Scientist: The target is a YlxR family protein from a Chloroflexota bacterium: MVRVVRTPAREVLFDMTGRLAGRGAYLCADGSCWTLALKKSALERALDVPLPAALRDQLQQGDPTQIQGGPHGT

The starting nanobody, numbered sequentially along its chain, is: QVQLQESGGGLVQAGGSLRLSCAASGSIGRIYFMDWDRQAPGKQRELVATIYSSGSTDYADSVKGRFTISRDNAKNTVYLQMNSLKPEDTAVYYCNAGVVSSRLIVTPYWGQGTQVTVSS

The two are predicted to dock like this:
């Protein structure tokens, strides 16, 4: 799972630290859920914010290697 | 890509003061936050203080009023001013930075740690 955070400044970021302040939601790390999450507006509902275009474009590309996750990244 | 170097640790008597520094270098993107953690022997690592890019700060209850985190943006350096030191502040102090990449990913980087020893 990868954490996505809406910060108090209303930025939406992938949080690999676990320490960003704000409202969080989780996505699958392997990208398998991204198309459905976009179709359902799941992040927008969970974070109570419109999804930024840059983030939407990243999820539409469907490339989980752009987001480092898990305990070992070989 | 990002290297963090702590300095300023040492041996100090109770009631004394120390100032820790953490300099960030390398392929620095946007730093979203920097923290100080500490780990005493036989204890879990604990978050001591955080400074965000906004300038907002947050402190552990055990250090409020005694420790102050600050930042020099021009040097990409964060400081921890530690006053009224107590023996229970004895620990290895670690610097951590959350760095934002061009892909909107915030990645943690850790320093090597610096020893602070407070004698009674």
């Amino acid at each position: 799972m990868v954490r996505v955070v809406r910060t108090p400044a209303r930025e939406v970021l992938f949080d690999m630290t676990g320490r960003l302040a704000g409202r969080g939601a989780y996505l699958c790390a392997d990208g398998s859920c991204w198309t459905l999450a976009l179709k359902k507006s799941a992040l927008e509902r969970a974070l109570d914010v419109p999804l930024p275009a840059a983030l939407r474009d990243q999820l539409q590309q469907g490339d989980p290697t752009q987001i480092q996750g898990g305990p070992h990244g070989t | 890509q990002v290297q963090l170097q702590e300095s300023g640790g040492g041996l100090v008597q109770a009631g004394g003061s120390l100032r820790l520094s953490c300099a960030a270098s390398g392929s620095i993107g946007r730093i979203y936050f920097m923290d100080w953690d500490r780990q005493a022997p036989g204890k879990q690592r604990e978050l001591v203080a955080t400074i965000y890019s906004s300038g907002s700060t947050d402190y552990a209850d055990s250090v409020k009023g005694r420790f102050t985190i600050s930042r020099d943006n021009a040097k990409n350096t964060v400081y921890l001013q530690m006053n009224s030191l107590k023996p229970e502040d004895t620990a290895v102090y670690y610097c951590n930075a959350g760095v934002v990449s061009s892909r909107l990913i915030v990645t943690p980087y850790w320093g090597q740690g610096t020893q602070v020893t407070v004698s009674s």

Colleague: The structures and binding effects, however plausible, are computed rather than measured.

Scientist: What does the first trial, Tyr52Met + Val106Ile, do to the nanobody?

Colleague: Tyr52 in CDR2 touches target Ala21. Val106 in CDR3 rests against target Leu13, Thr17 and Leu20, with backbone hydrogen bonds to Phe14 and Met16. Predicted binding is far weaker, and no reliable binding arrangement emerges. Isoleucine may crowd the paired backbones, but either change could be responsible.

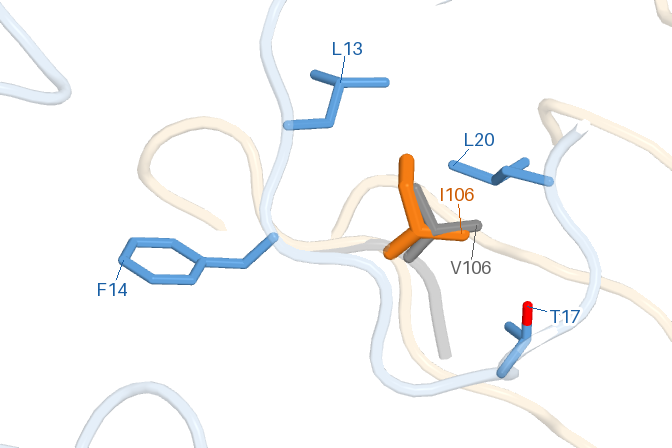
Val106Ile near target Leu13, Phe14, Thr17 and Leu20, with the old side chain gray, the new one orange and target residues blue. Each close-up shows one of several predicted models, with close polar atoms joined by dashes; a bond that most other predictions lack is treated as absent in the text.

Scientist: And Tyr32Thr + Phe33Gly, in CDR1?

Colleague: Tyr32 contacts target Thr7, Leu13 and Leu20, while Phe33 covers target Thr17, Arg19 and Leu20. The pair comes out far behind in the prediction. The nanobody cannot be placed confidently, perhaps because losing both rings removes too much contact surface.

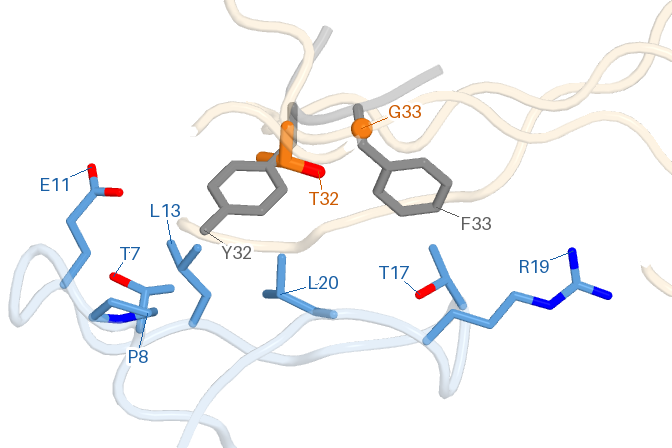
Tyr32Thr + Phe33Gly near target Thr7, Leu13, Arg19 and Leu20.

Scientist: What about Leu104Met + Val106Ser?

Colleague: Both original residues form backbone hydrogen bonds with target Phe14 and lean on target Leu13. The modelled interaction gets much weaker, with no dependable complex. Small, polar serine may suit valine's largely nonpolar surroundings poorly, though its effect isn't isolated.

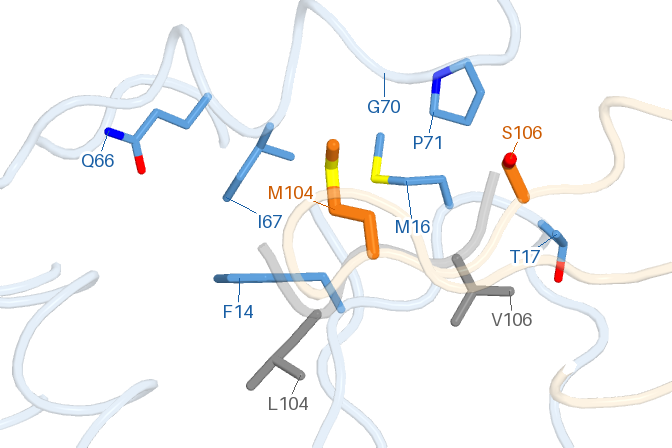
Leu104Met + Val106Ser with target Phe14, Met16 and Thr17.

Scientist: How does Arg30Asn + Leu104Val fare?

Colleague: Arg30 forms a salt bridge with target Glu11, and Leu104 sits against target Leu13. Predicted binding is about unchanged, so the starting design remains the parent. Asn30 makes no lasting contact, but binder Tyr32 gains a hydrogen bond to target Glu11. Val104 keeps the backbone bond and touches target Phe14, Ala54 and Leu55, while binder Arg103 loses its bond to target Gln58. Gains and losses may cancel.

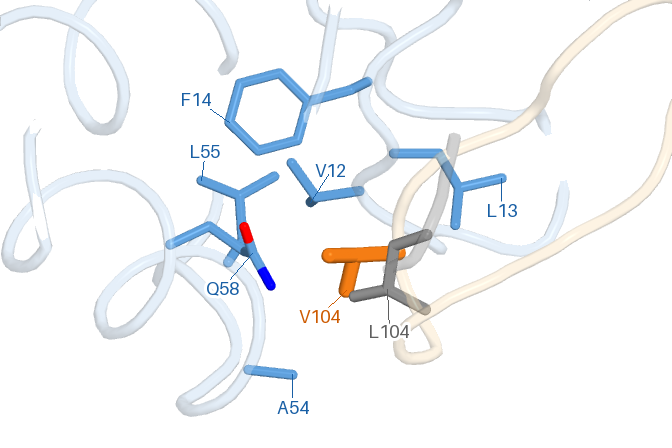
Leu104Val among target Leu13, Phe14, Ala54 and Leu55.

Scientist: What happens with Tyr32Arg + Phe33Met?

Colleague: These replace the rings lying over target Thr7, Leu13, Thr17, Arg19 and Leu20. The modelled interaction gets stronger, and this becomes the parent. Arg32 takes over from binder Arg30 in the salt bridge to target Glu11, and also packs against that glutamate. Met33 retains target Arg19 and Leu20, and binder Thr107 now meets target Met16. Unlike threonine and glycine, these side chains are probably long enough to stand in for the rings.

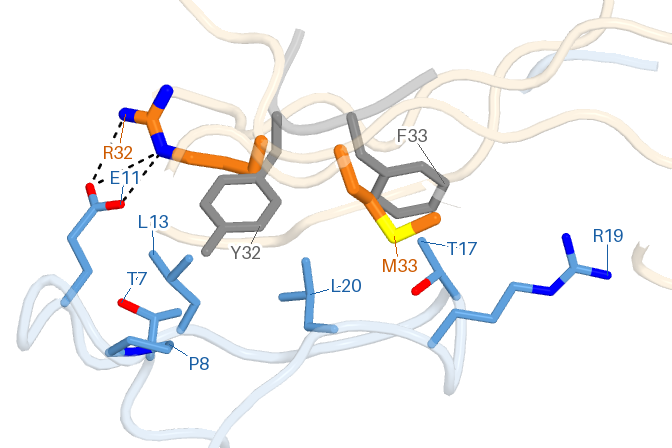
Tyr32Arg + Phe33Met near target Glu11, Arg19 and Leu20.

Scientist: And Asn96Asp + Ile105Met on that parent?

Colleague: Asn96 only grazes target Arg19, while Ile105 nestles against target Phe14 and Ile67. This variant is far less likely to bind, by the model, and has no trustworthy placement. Flexible methionine might fit that hydrophobic site poorly, or the added charge might be costly.

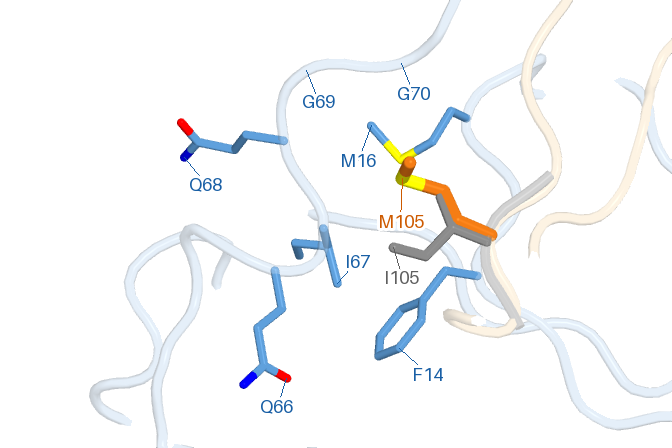
Ile105Met beside target Phe14, Met16 and Ile67.

Scientist: What about Pro108Glu + Tyr109Val?

Colleague: Pro108 rests on target Thr17, and Tyr109 has no consistent partner. Predicted binding is much weaker, leaving no reliable contacts to inspect. Proline's rigidity may help shape CDR3, but the tyrosine could matter too.

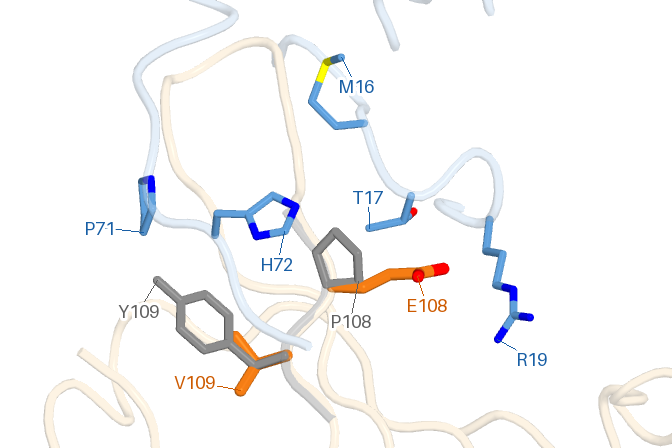
Pro108Glu + Tyr109Val laid onto the parent's pose, near target Met16, Thr17 and His72.

Scientist: How does Ser101Gly + Arg103Ile do?

Colleague: Ser101 makes no stable contact, whereas Arg103 touches and hydrogen-bonds to target Gln58 and Gln66. It falls far behind in the prediction, without a convincing complex. Isoleucine's side chain cannot hydrogen-bond, and glycine may loosen the loop.

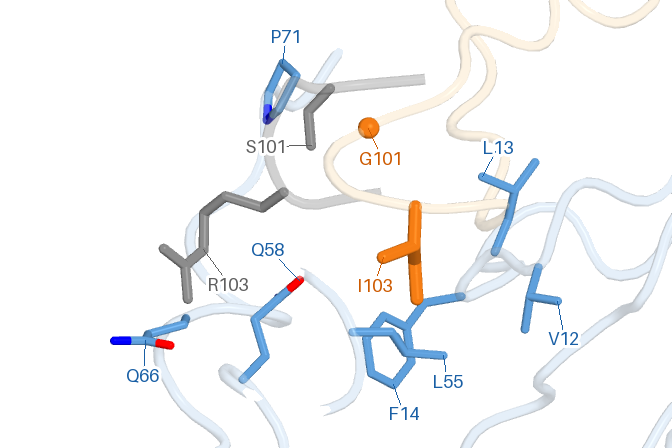
Ser101Gly + Arg103Ile laid onto the parent's pose, near target Gln58 and Gln66.

Scientist: And Ser101Val + Thr107Leu?

Colleague: Ser101 has no regular partner, and Thr107 touches target Met16. The modelled interaction gets weaker. Val101 finds no partner either, while Leu107 reaches target Met16 and Gly69. Binder Leu104 trades target Leu13 for Gln58, and binder Arg103 loses its backbone bond to that glutamine, suggesting an unfavorable shift in the loop.

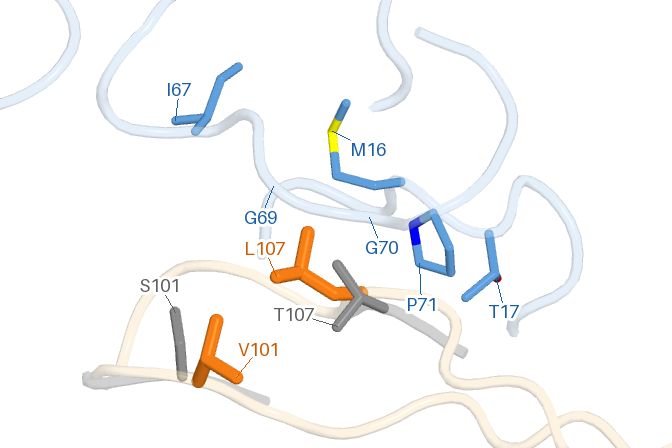
Ser101Val + Thr107Leu with target Met16, Ile67 and Gly69.

Scientist: What does Gly98Ala do alone?

Colleague: Gly98 just brushes target Thr17. The variant comes out about level in the prediction and isn't kept. Ala98 only skims target Thr17 and Leu20, so the methyl group seems tolerated without adding much.

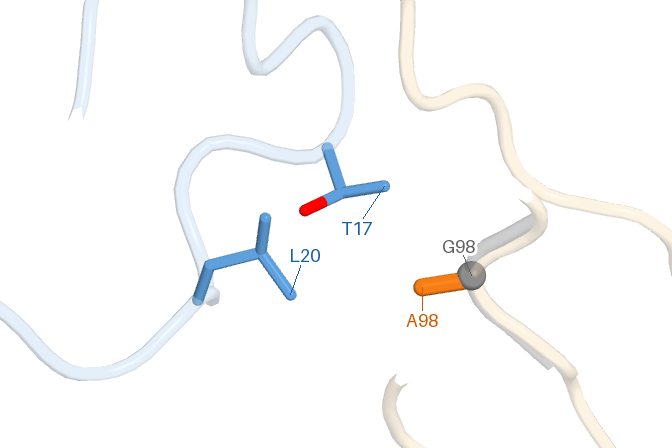
Gly98Ala beside target Thr17 and Leu20.

Scientist: And Leu104Pro?

Colleague: Leu104 contacts target Leu13 and pairs with the backbone of target Phe14. Predicted binding is weaker. Pro104 keeps both contacts and adds target Ala54, but binder Arg103 loses its backbone bond to target Gln58. Proline's constrained backbone may suit this stretch poorly.

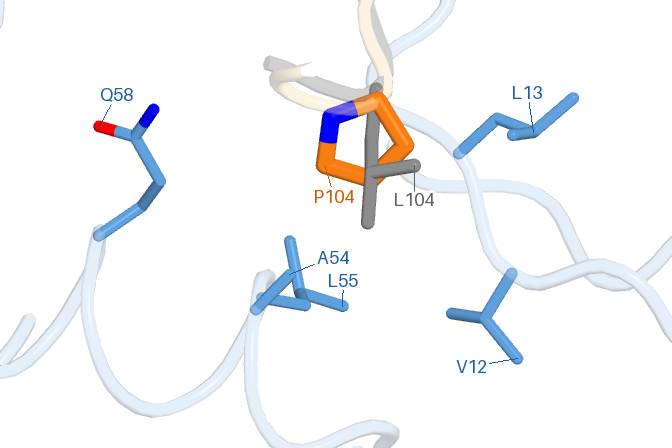
Leu104Pro near target Leu13, Ala54 and Gln58.

Scientist: What about Leu104Tyr?

Colleague: It replaces the same leucine beside target Leu13 and Phe14, and the design is less likely to bind, by the model. Tyr104 keeps the backbone bond but leaves target Leu13 for Pro52, Ala54 and Leu55. Binder Arg103 loses its bond to target Gln58, and binder Thr107 its contact with target Met16. Accommodating the ring may displace the loop.

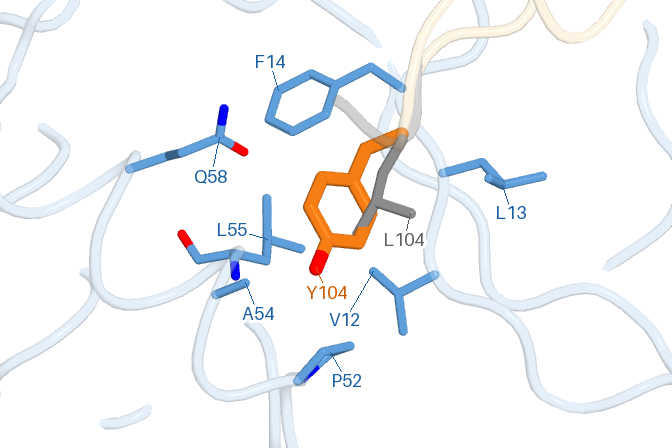
Leu104Tyr near target Leu13, Pro52, Ala54 and Leu55.

Scientist: And Leu104Ile?

Colleague: Here the leucine against target Leu13 gives way to its isomer, which comes out behind in the prediction. Ile104 holds the backbone bond and touches target Phe14, Ala54, Leu55 and Gln58, with the same losses as tyrosine. Shape seems to matter beyond hydrophobicity. The lost Gln58 bond may not be the whole explanation, since the neutral Arg30Asn + Leu104Val trial loses it too.

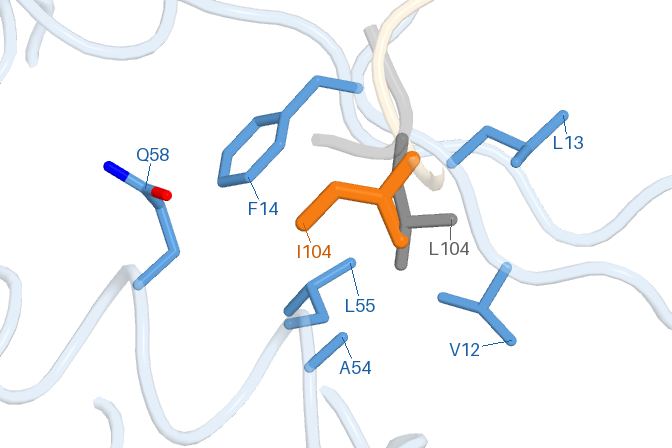
Leu104Ile among target Phe14, Ala54, Leu55 and Gln58.

Scientist: How does Arg32Leu + Pro108Gly fare?

Colleague: Arg32 pairs with target Glu11, and Pro108 lies against target Thr17. The modelled interaction gets weaker. Leu32 contacts target Leu20 instead, and Gly108 hardly reaches target Thr17. Binder Arg30 recovers the salt bridge, so the cost may lie in lost packing or a floppier CDR3.

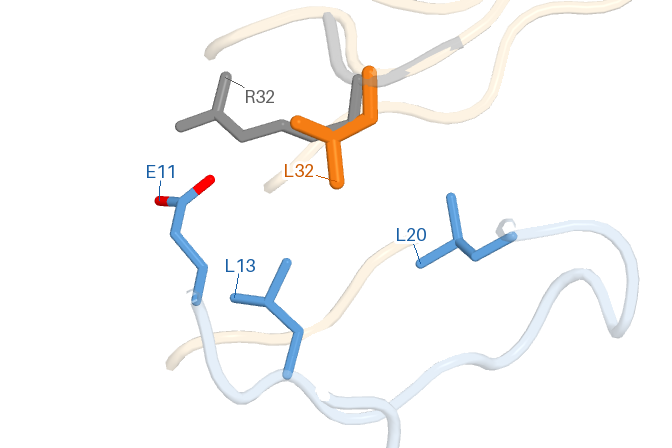
Arg32Leu near target Glu11, Leu13 and Leu20.

Scientist: What about Thr107Arg?

Colleague: Thr107 rests on target Met16. Predicted binding is stronger, making this the parent. Arg107 keeps that contact, adds target Gly70 and hydrogen-bonds to the backbone of target Gln66, which binder Ile105 now touches too. Arginine probably succeeds by combining a long stem for packing with a polar tip that leucine lacks.

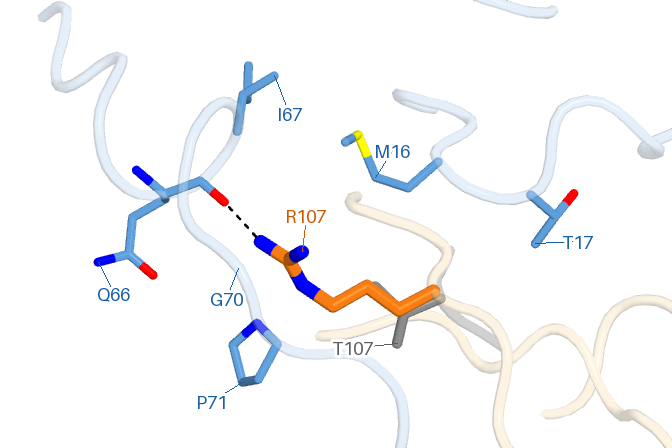
Thr107Arg beside target Met16, Gln66 and Gly70.

Scientist: And Leu104Asn?

Colleague: In this parent, Leu104 touches target Leu13, Ala54 and Leu55 and bonds to target Phe14. The change comes out behind in the prediction. Asn104 keeps target Leu13 and the backbone bond but loses Ala54 and Leu55, probably because a polar amide matches that nonpolar patch poorly.

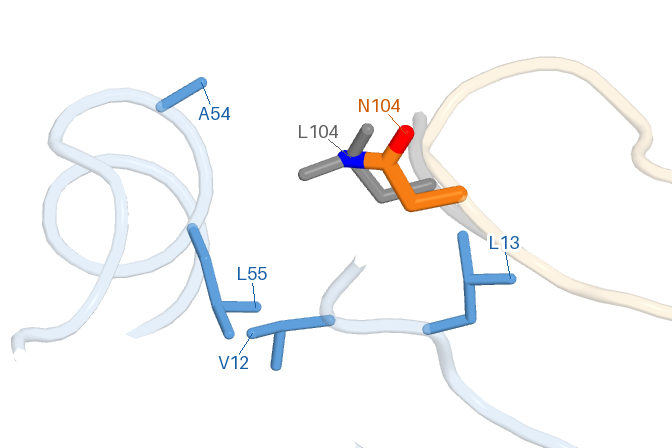
Leu104Asn near target Leu13, Ala54 and Leu55.

Scientist: What happens with Asp35Thr + Val100Phe?

Colleague: Asp35 forms a salt bridge with target Arg19, and Val100 scarcely reaches target Leu13. The design is more likely to bind, by the model, and both changes are kept. Thr35 hydrogen-bonds to target Arg19, which retains its salt bridge with binder Asp37 and regains contact with binder Trp110. Phe100 lies against target Leu13, and binder Arg107 adds a bond to the backbone of target Gly69, though a few packing contacts elsewhere disappear. The ring may fill spare space, but neither change can be credited alone.

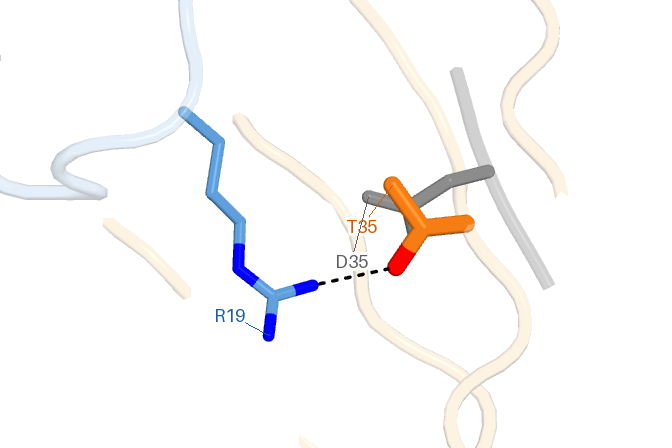
Asp35Thr beside target Arg19.

Scientist: Which design is best overall?

Colleague: The one carrying Tyr32Arg + Phe33Met + Asp35Thr + Val100Phe + Thr107Arg: QVQLQESGGGLVQAGGSLRLSCAASGSIGRIRMMTWDRQAPGKQRELVATIYSSGSTDYADSVKGRFTISRDNAKNTVYLQMNSLKPEDTAVYYCNAGVFSSRLIVRPYWGQGTQVTVSS

Its predicted binding is far stronger than the starting design's, with moderate confidence in the interface.

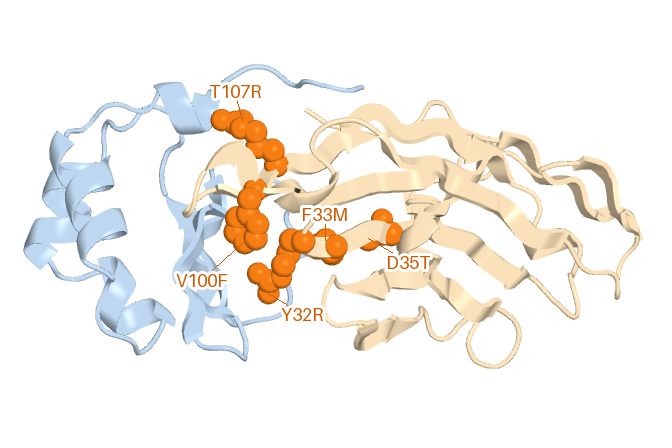
The final complex, with the target pale blue, the binder pale orange and side chains that differ from the start as orange spheres.

Scientist: So what does this target want from a binder?

Colleague: The predictions favor a CDR3 whose positions 104 and 106 pair with the backbone of target Phe14 and Met16. Around that pairing they favor hydrophobic side chains: Leu104 by target Ala54, Ile105 against target Phe14 and Ile67, Val106 on target Leu20, and Pro108 on target Met16 and Thr17. Binder Arg107, reaching the backbone of target Gln66 and Gly69, is the one gain shown by a single change.

From paired changes, they favor a long, positive side chain at binder position 32 for target Glu11, methionine at 33 over target Arg19 and Leu20, and a ring at 100 on target Leu13. Target Arg19 appears well served by binder Thr35, Asp37 and Trp110, which supply a hydrogen bond, a negative charge and a packing surface.

The predictions argue against proline, tyrosine, isoleucine or asparagine at binder position 104, and against shrinking 32 and 33 together. They also favor leaving binder Arg103, Ile105, Val106 and Pro108 alone, although each is changed only alongside another residue.